The starting design was a 125-residue nanobody (VHH) modelled against oxaloacetate tautomerase, with its long CDR3 loop supplying much of the contact. All binding effects described here were predicted, as were the structures, and none was measured.

Target sequence: MASAELRHFVKNSKKVIATTTNYLPMLKILNIEKPTVPILFMKPTSSYIEEGQAIKLPHGFTVNQEIELGVVIGKRCKAVKESNAMEMVGGYCAALDMTATCQMKEARSKGLSWLLGKGFDTACPVSRFIGKNEICDPNNVQLWSCVNGELRQNGNTKDFIFSIPTLISYISAYITLEPNDVVLTGTPPGMGPVKAGDIIEGGIKDIVTFKFCVE

Starting nanobody: QVQLVESGGGLVQPGGSLRLSCAASGFTFDDWDMNWVRQPPGKGLEWVSDISDDGKKTTYADSVEGRFTIIRDNDKKMVYLQMTSLKTEDTAVYYCARGDWFYFYDFGAFGIEYEGQGTQVTVSS

In silico complex, binder last:
């Protein structure tokens, strides 16, 4: 019954915690140093949508798509050690971390919150719930995304800088993770702009696909 | 599959001019803003200029404004950097890159790729 409840994680989720720059190839591409700790932000649960709902671009926003593996928390996590962290996982989803780049630039230049850039309505499209047993190793799955049939992202979670246990342990030291909460694990190279009228497809190879229209 | 191939670099005296070219393939070029970035000897990457997907908006780093001009040709899938009044501090390897550099530079290094070897510009008397 716990896993049946998690199928409705969108309804029952209390928070979405995400991380920036969590794939090794991006360090090389941008010639930047590996971060020493995860850099976190939130997306409000009001930003969730599921297949059948459209991504609605706010007026004047420039928006990128970002495919991510989502970790659906199965058990309450507070100060969980890395060695115990995978026991707290209830399952997974594929997600888009829709990002308003215009708002992110303004926030960074003025030292403001990322809430508007990451948290606007429809900024967190998600797939169906993926049971824990549907993925053998979540640290070795292939994520992909396409826009209008053109491949944009094709990366593997084996390239994580901070693994799922590391993210859960780090987050739970400061922020309690509740059942149905989601941890977004970062995006591989290839994210880029979308516009009204575009169709975004993506998912986890051999596990799940999703499709969202952009308005 | 995404390829960005830079050319046109060389050795030039201070005050001289060069025009850099970037040939793009493997993606829908018209959907993307384009950038020039450079890496001076022994230093990290430095943003130089960008141009919007339709070519109507350009911006420049303070250090090059008034001396450099970014141009794109969407029919040929080309980006150019016309450099004039070159200074020794312009010495660097120059790369083109797609996407929004300032979004990526600060916190989220996704969507800018530089696939080529770059092109060396050396300004020396």
């Amino acid at each position: 019954m716990a896993s049946a409840e998690l199928r409705h994680f969108v309804k029952n989720s209390k928070k979405v915690i995400a991380t920036t720059t969590n794939y090794l190839p991006m360090l090389k591409i941008l010639n930047i140093e590996k971060p020493t700790v995860p850099i976190l932000f939130m997306k409000p649960t009001s930003s969730y949508i599921e297949e059948g709902q459209a991504i609605k671009l706010p007026h004047g926003f420039t928006v990128n798509q970002e495919i991510e593996l989502g970790v659906v928390i199965g058990k309450r996590c507070k100060a969980v050690k890395e060695s115990n962290a995978m026991e707290m996982v209830g399952g997974y989803c594929a997600a888009l971390d829709m990002t308003a780049t215009c708002q992110m630039k303004e926030a960074r230049s003025k030292g403001l919150s990322w809430l508007l850039g990451k948290g606007f309505d429809t900024a967190c499209p998600v797939s169906r719930f993926i049971g824990k047993n549907e993925i053998c190793d979540p640290n070795n799955v292939q994520l992909w995304s396409c826009v209008n049939g053109e491949l944009r992202q094709n990366g593997n979670t084996k390239d994580f800088i901070f693994s799922i246990p590391t993210l859960i342990s780090y987050i739970s030291a400061y922020i309690t993770l509740e059942p149905n909460d989601v941890v977004l694990t970062g995006t591989p190279p290839g994210m880029g702009p979308v516009k009204a009228g575009d169709i975004i497809e993506g998912g986890i190879k051999d596990i799940v696909t999703f499709k969202f229209c952009v308005e | 599959q995404v390829q960005l191939v830079e050319s046109g670099g060389g050795l030039v005296q201070p005050g001289g001019s060069l025009r850099l070219s970037c040939a793009a393939s493997g993606f829908t070029f018209d959907d993307w803003d384009m950038n020039w970035v450079r890496q001076p000897p022994g230093k990290g990457l430095e943003w130089v200029s960008d141009i919007s997907d339709d070519g109507k908006k350009t911006t420049y780093a303070d250090s090059v404004e008034g001396r450099f001009t970014i141009i794109r040709d969407n029919d040929k899938k080309m980006v150019y950097l016309q450099m004039t009044s070159l200074k020794t501090e312009d010495t660097a390897v120059y790369y083109c890159a797609r996407g929004d550099w300032f979004y990526f530079y600060d916190f989220g290094a996704f969507g800018i790729e530089y696939e080529g070897q770059g092109t060396q510009v050396t300004v020396s008397s």

Numbering ran sequentially along each chain and followed no antibody scheme. In CDR3, D100 formed a salt bridge with target K105, and F102 lay against the same lysine. Binder Y103 hydrogen-bonded to target E66, while binder F104, D106 and F107 rested on target M191, R108 and W114, respectively. From CDR1, T28 hydrogen-bonded to target E150, and W32 covered target R152, G192 and P193. D53 in CDR2 paired with target K195.

The first step, D106K, reversed the charge of the CDR3 aspartate that lay against target R108. Computed binding went down, and the starting design remained the parent sequence. No reliable pose emerged for the variant, but repulsion between the new lysine and the target arginine was a likely cause.

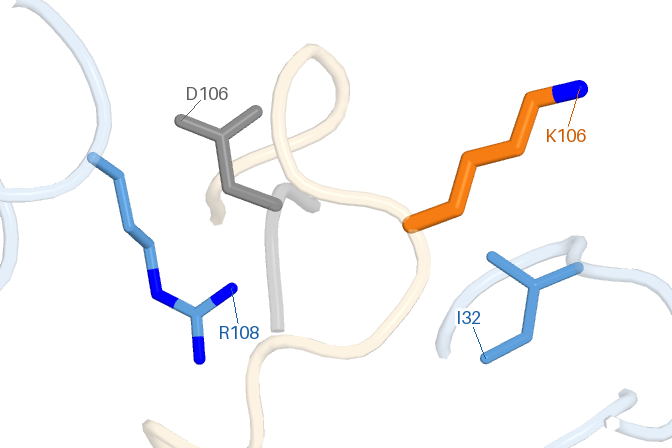
D106K is shown near target I32 and R108, with the old side chain in gray, the new one in orange and target residues in blue. Dashes in these pictures mark polar contacts in a single prediction; the discussion ignores those that don't recur across predictions.

W101S replaced a CDR3 tryptophan that had no lasting contact with the target. The mutation was predicted to strengthen binding greatly, and this variant became the parent sequence. The serine itself only grazed target K105, but the pose shifted: binder D100 and F102 both settled against target T101, and binder Y103 reached target N64. The bulky indole had probably kept its neighbours from seating fully, an obstacle that a small side chain removed.

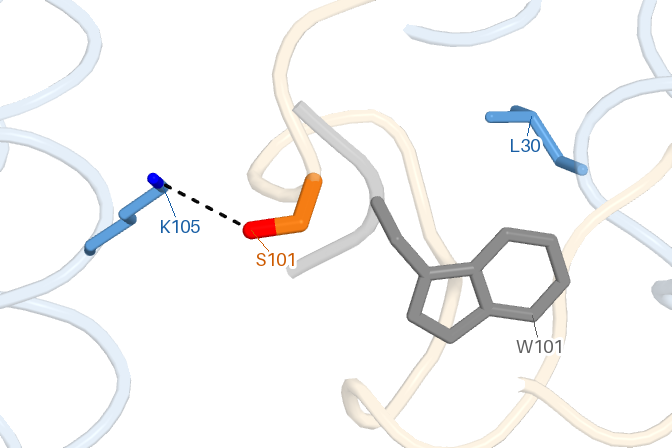
W101S is shown with target L30 and K105.

Next, F102Q put a polar amide in place of the ring that lay across target T101, M104 and K105, at a position whose backbone hydrogen-bonded to target R108. The variant scored far below the parent sequence. Glutamine kept only the contact with target M104, and binder Y103 lost its packing against target N64 and E66. A new salt bridge from binder D106 to target R108 and a contact from binder A109 to target L30 did not compensate. The flat, nonpolar ring seemed both to fit this helical surface and to position the tyrosine beside it.

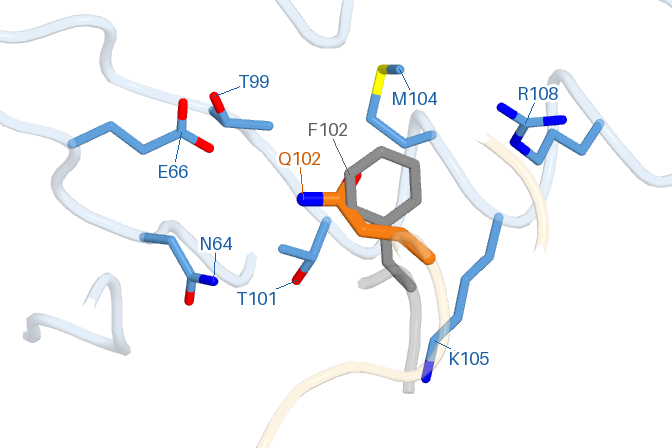
F102Q is shown among target N64, E66, T101, M104, K105 and R108.

Y103F removed just the hydroxyl from the binder tyrosine that touched target N64, E66, T101 and M191 and hydrogen-bonded to E66. Computed binding went down sharply. Of those partners the phenylalanine retained only M191, although binder D106 gained contact with target R108. Because the ring was unchanged, the result pointed to the bond between hydroxyl and carboxylate as the anchor for this side chain.

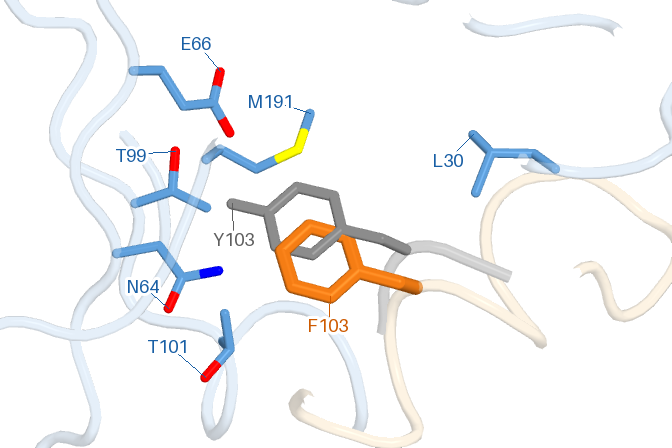
Y103F is shown with target N64, E66, T101 and M191.

D100W placed a large aromatic group where the binder's aspartate had hydrogen-bonded to target T101 and formed a salt bridge with target K105. This was predicted to weaken binding severely. The tryptophan merely brushed K105, and in the shifted pose binder F102 came away from target T101 and M104, as did binder Y103 from target N64. Lost polar bonds and added bulk probably combined to unseat the loop.

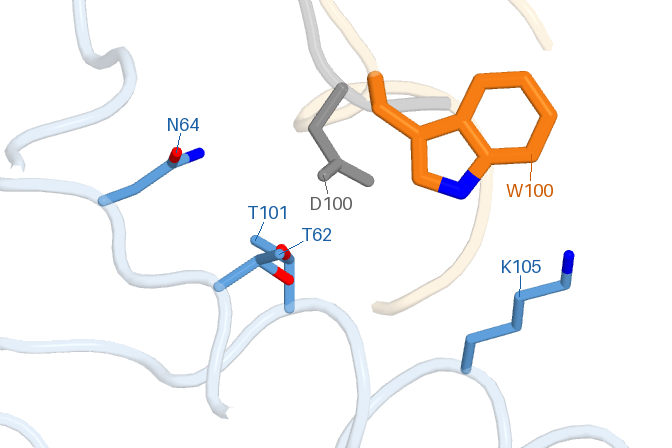
D100W is shown beside target T62, N64, T101 and K105.

With Y103I, a branched aliphatic side chain replaced the tyrosine that bonded to target E66 and lay against target N64, T101 and M191. The variant ranked far lower than the parent sequence. It could not be placed on the target with confidence, so the explanation rested on chemistry: isoleucine had neither the reach nor the hydroxyl to engage the glutamate.

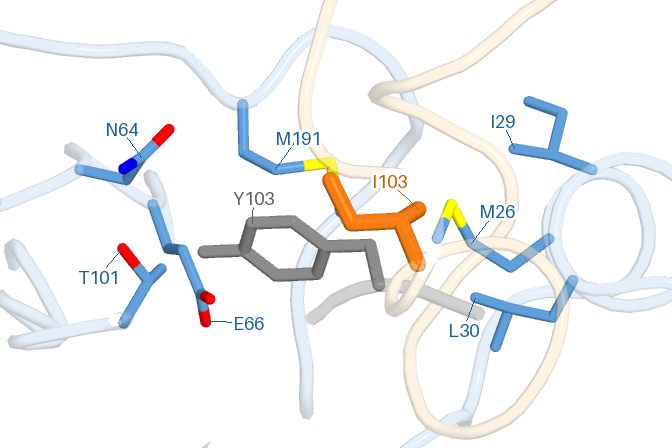
Y103I is laid onto the parent pose, with target N64, E66, T101 and M191 drawn.

Y103L exchanged the same tyrosine, with its hydrogen bond to target E66, for a side chain that branched farther from the backbone. Computed binding fell steeply. Like phenylalanine, leucine held on to target M191 alone. Together, the three replacements suggested that hydrophobic bulk was not enough here and that the partly polar site called for the tyrosine's polar tip.

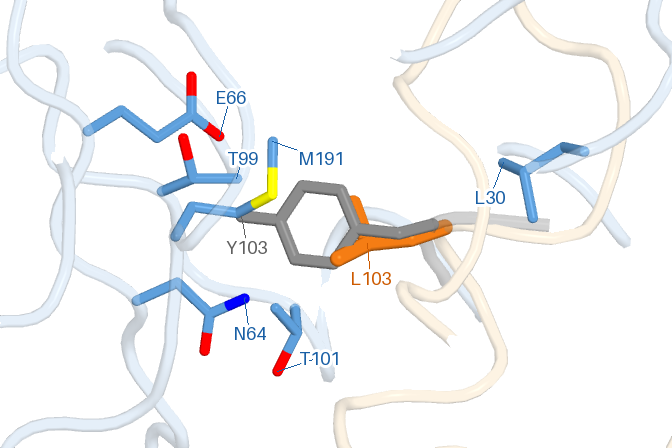
Y103L is shown among target N64, E66, T99, T101 and M191.

The next step, D100S, shortened and neutralized the aspartate that engaged target T101 and K105. It was predicted to diminish binding. Serine still touched T101 but made neither the hydrogen bond nor the salt bridge. As the pose moved, binder D50 paired with target K105 and binder F107 met target T20, while binder T28 lost its bonds to target E150 and binder F102 left target T101. The penalty was milder than with tryptophan, perhaps because serine fitted the space and another acid took over the lysine.

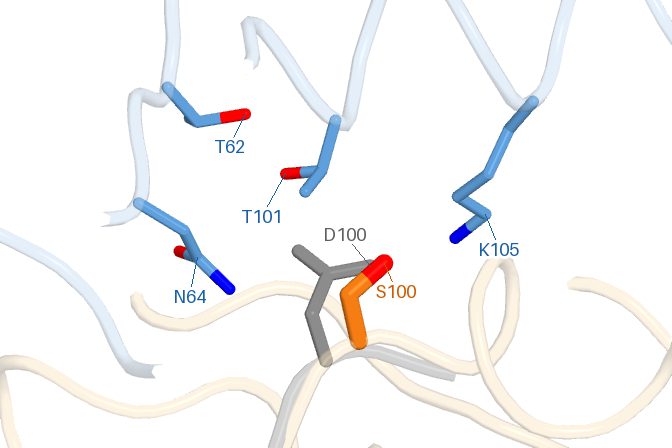
D100S is shown with target T62, N64, T101 and K105.

F104R introduced a positive charge at a CDR3 phenylalanine that had touched target M191 in the starting design but had no steady partner in the parent sequence. The variant scored far below that parent. Arginine found no steady partner either, and neighbouring binder Y103 lost its packing on target N64, E66 and T101. The phenylalanine may have supported the shape of the loop, so a lack of target contact did not make it free to change.

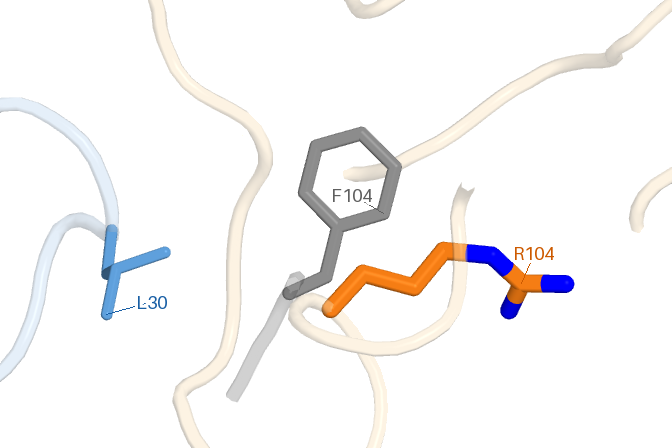
F104R is shown near target L30.

D50R reversed a charge at the edge of CDR2, where the aspartate made only glancing contact with target K105. Computed binding went down by a wide margin. The variant had no dependable pose. A long, positive side chain could have repelled the target lysine or crowded the binder's own CDR3, but there were no contacts to settle the question.

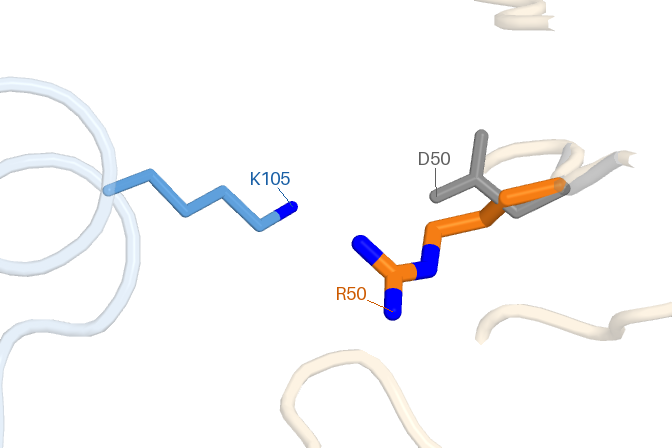
D50R is laid onto the parent pose beside target K105.

Back in CDR3, Y105L replaced a tyrosine that made no consistent contact with the target. The variant ranked lower than the parent sequence. Leucine did rest against target R108, but binder F102 lost its contact with target T101. The new contact apparently came at the expense of the fit elsewhere in the loop.

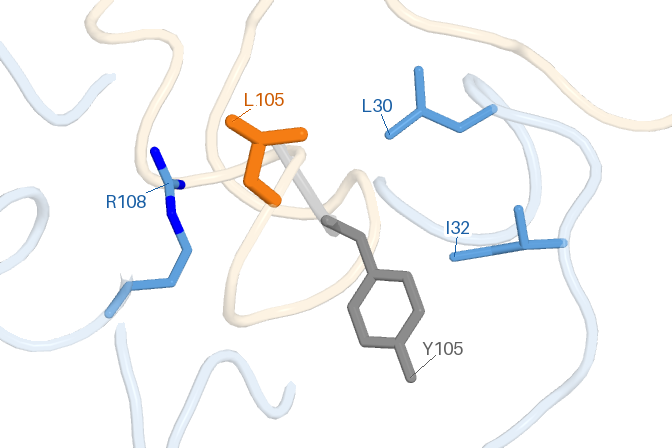
Y105L is shown with target L30, I32 and R108.

D106E added a methylene to the aspartate that, in the parent sequence, only skimmed target R108. The mutation was predicted to boost binding and was carried forward with W101S as the new parent sequence. Glutamate formed a salt bridge with R108 and lay against target W114. The pose also shifted, bringing binder F107, A109 and F110 onto target T20, I32 and P25, respectively. Set beside the earlier lysine result, this suggested that the position favored a negative charge with enough reach to meet the arginine comfortably.

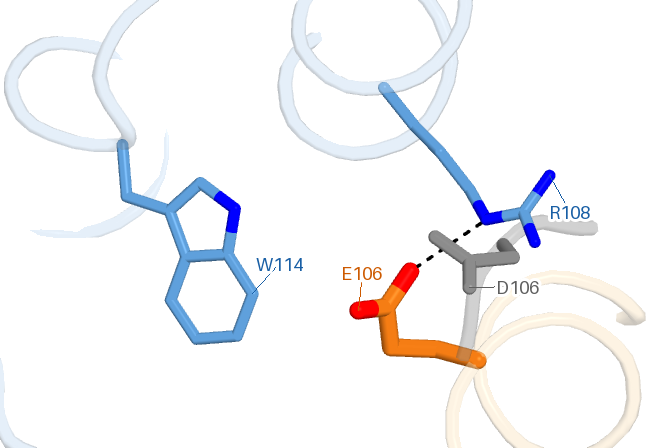
D106E is shown with target R108 and W114, with the earlier binder laid onto the new pose.

On this background, D100A removed the carboxylate that bonded to target T101 and K105. Computed binding dropped heavily, and the variant yielded no trustworthy pose. Alanine could supply neither polar bond. Since large, small polar and small nonpolar replacements had all scored below their parents, the carboxylate itself appeared to matter.

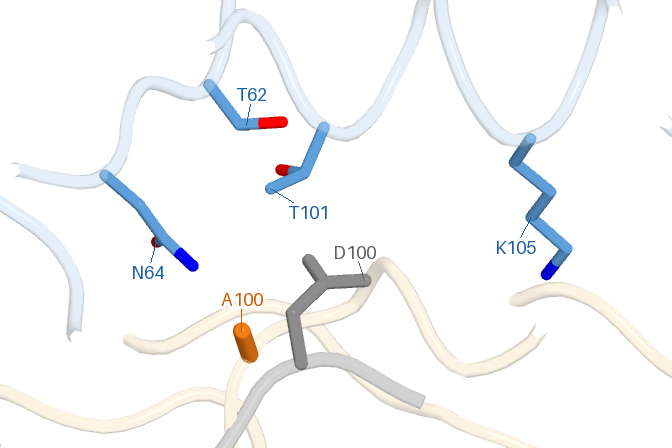
D100A is shown beside target T62, N64, T101 and K105.

F102R put a charged side chain in place of the ring that now contacted target T101, M104, K105 and W114. The mutation was predicted to weaken binding greatly. No pose could be assigned with confidence, though a positive charge beside target K105 was plausibly unfavorable. As with glutamine, the likely underlying cost was the loss of a nonpolar face against the helical patch.

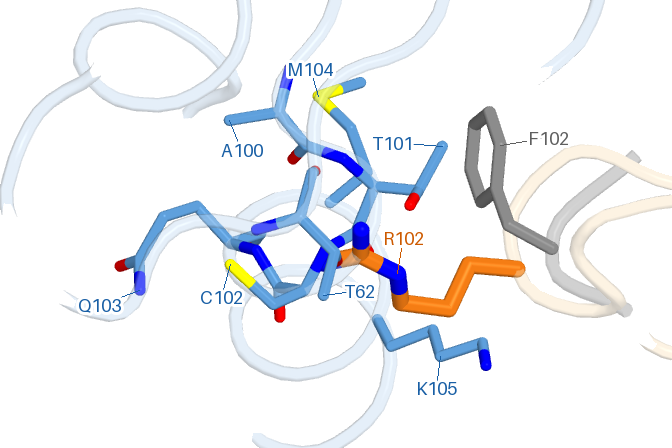
F102R is laid onto the parent pose, with target T101, Q103, M104 and K105 drawn.

In CDR1, D31L made a hydrophobic residue of an aspartate that lightly touched target P193. The variant scored below the parent sequence. Leucine leaned on target K195, while binder F102 lost contact with target T101. Removing a negative charge near that lysine may have cost more than the packing returned, although the contacts did not explain the change in CDR3.

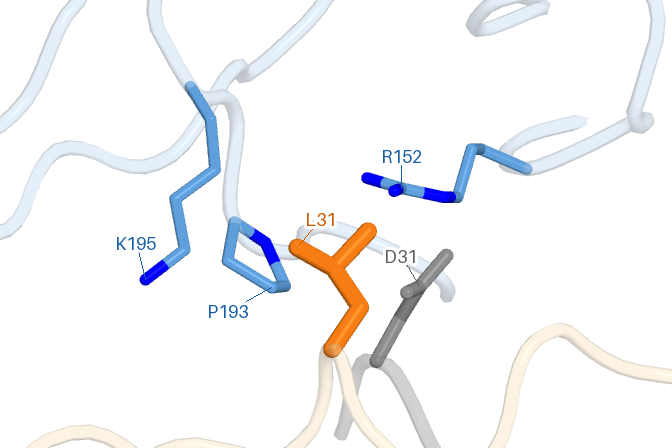
D31L is shown with target R152, P193 and K195.

The best design overall carried W101S and D106E. It ranked far higher than the starting design, and its interface was predicted with confidence.

Final nanobody: QVQLVESGGGLVQPGGSLRLSCAASGFTFDDWDMNWVRQPPGKGLEWVSDISDDGKKTTYADSVEGRFTIIRDNDKKMVYLQMTSLKTEDTAVYYCARGDSFYFYEFGAFGIEYEGQGTQVTVSS

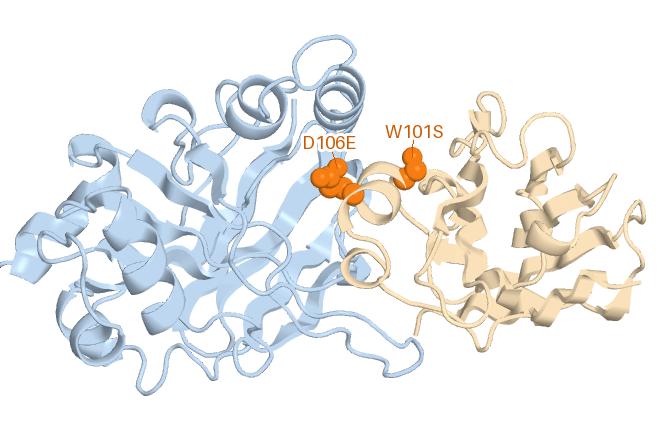
The whole final complex is shown with the target in pale blue, the binder in pale orange and the side chains from W101S and D106E as orange spheres.

Against this target, the predictions favored a CDR3 seated closely on the helical surface around target T101 and K105. The main binder anchors were an aspartate at 100 for those two residues, a phenylalanine at 102 for the patch around target M104, and a tyrosine at 103 whose hydroxyl reached target E66. A small serine suited binder position 101, where it hydrogen-bonded to target K105 in the final model, and the longer acid, glutamate, suited position 106 opposite target R108. Around this core, binder T28, W32 and D53 held the target's strands, while binder F107, A109 and F110 added nonpolar contact, although no mutation tested these positions.

The predictions disfavored tryptophan at binder positions 100 and 101, positive charge at 50, 102, 104 and 106, and loss of the carboxylate at 100 or the hydroxyl at 103. They also favored keeping binder D31, F104 and Y105, despite their sparse contacts. A new contact at the edge generally did not pay when binder F102 or Y103 slipped from its place.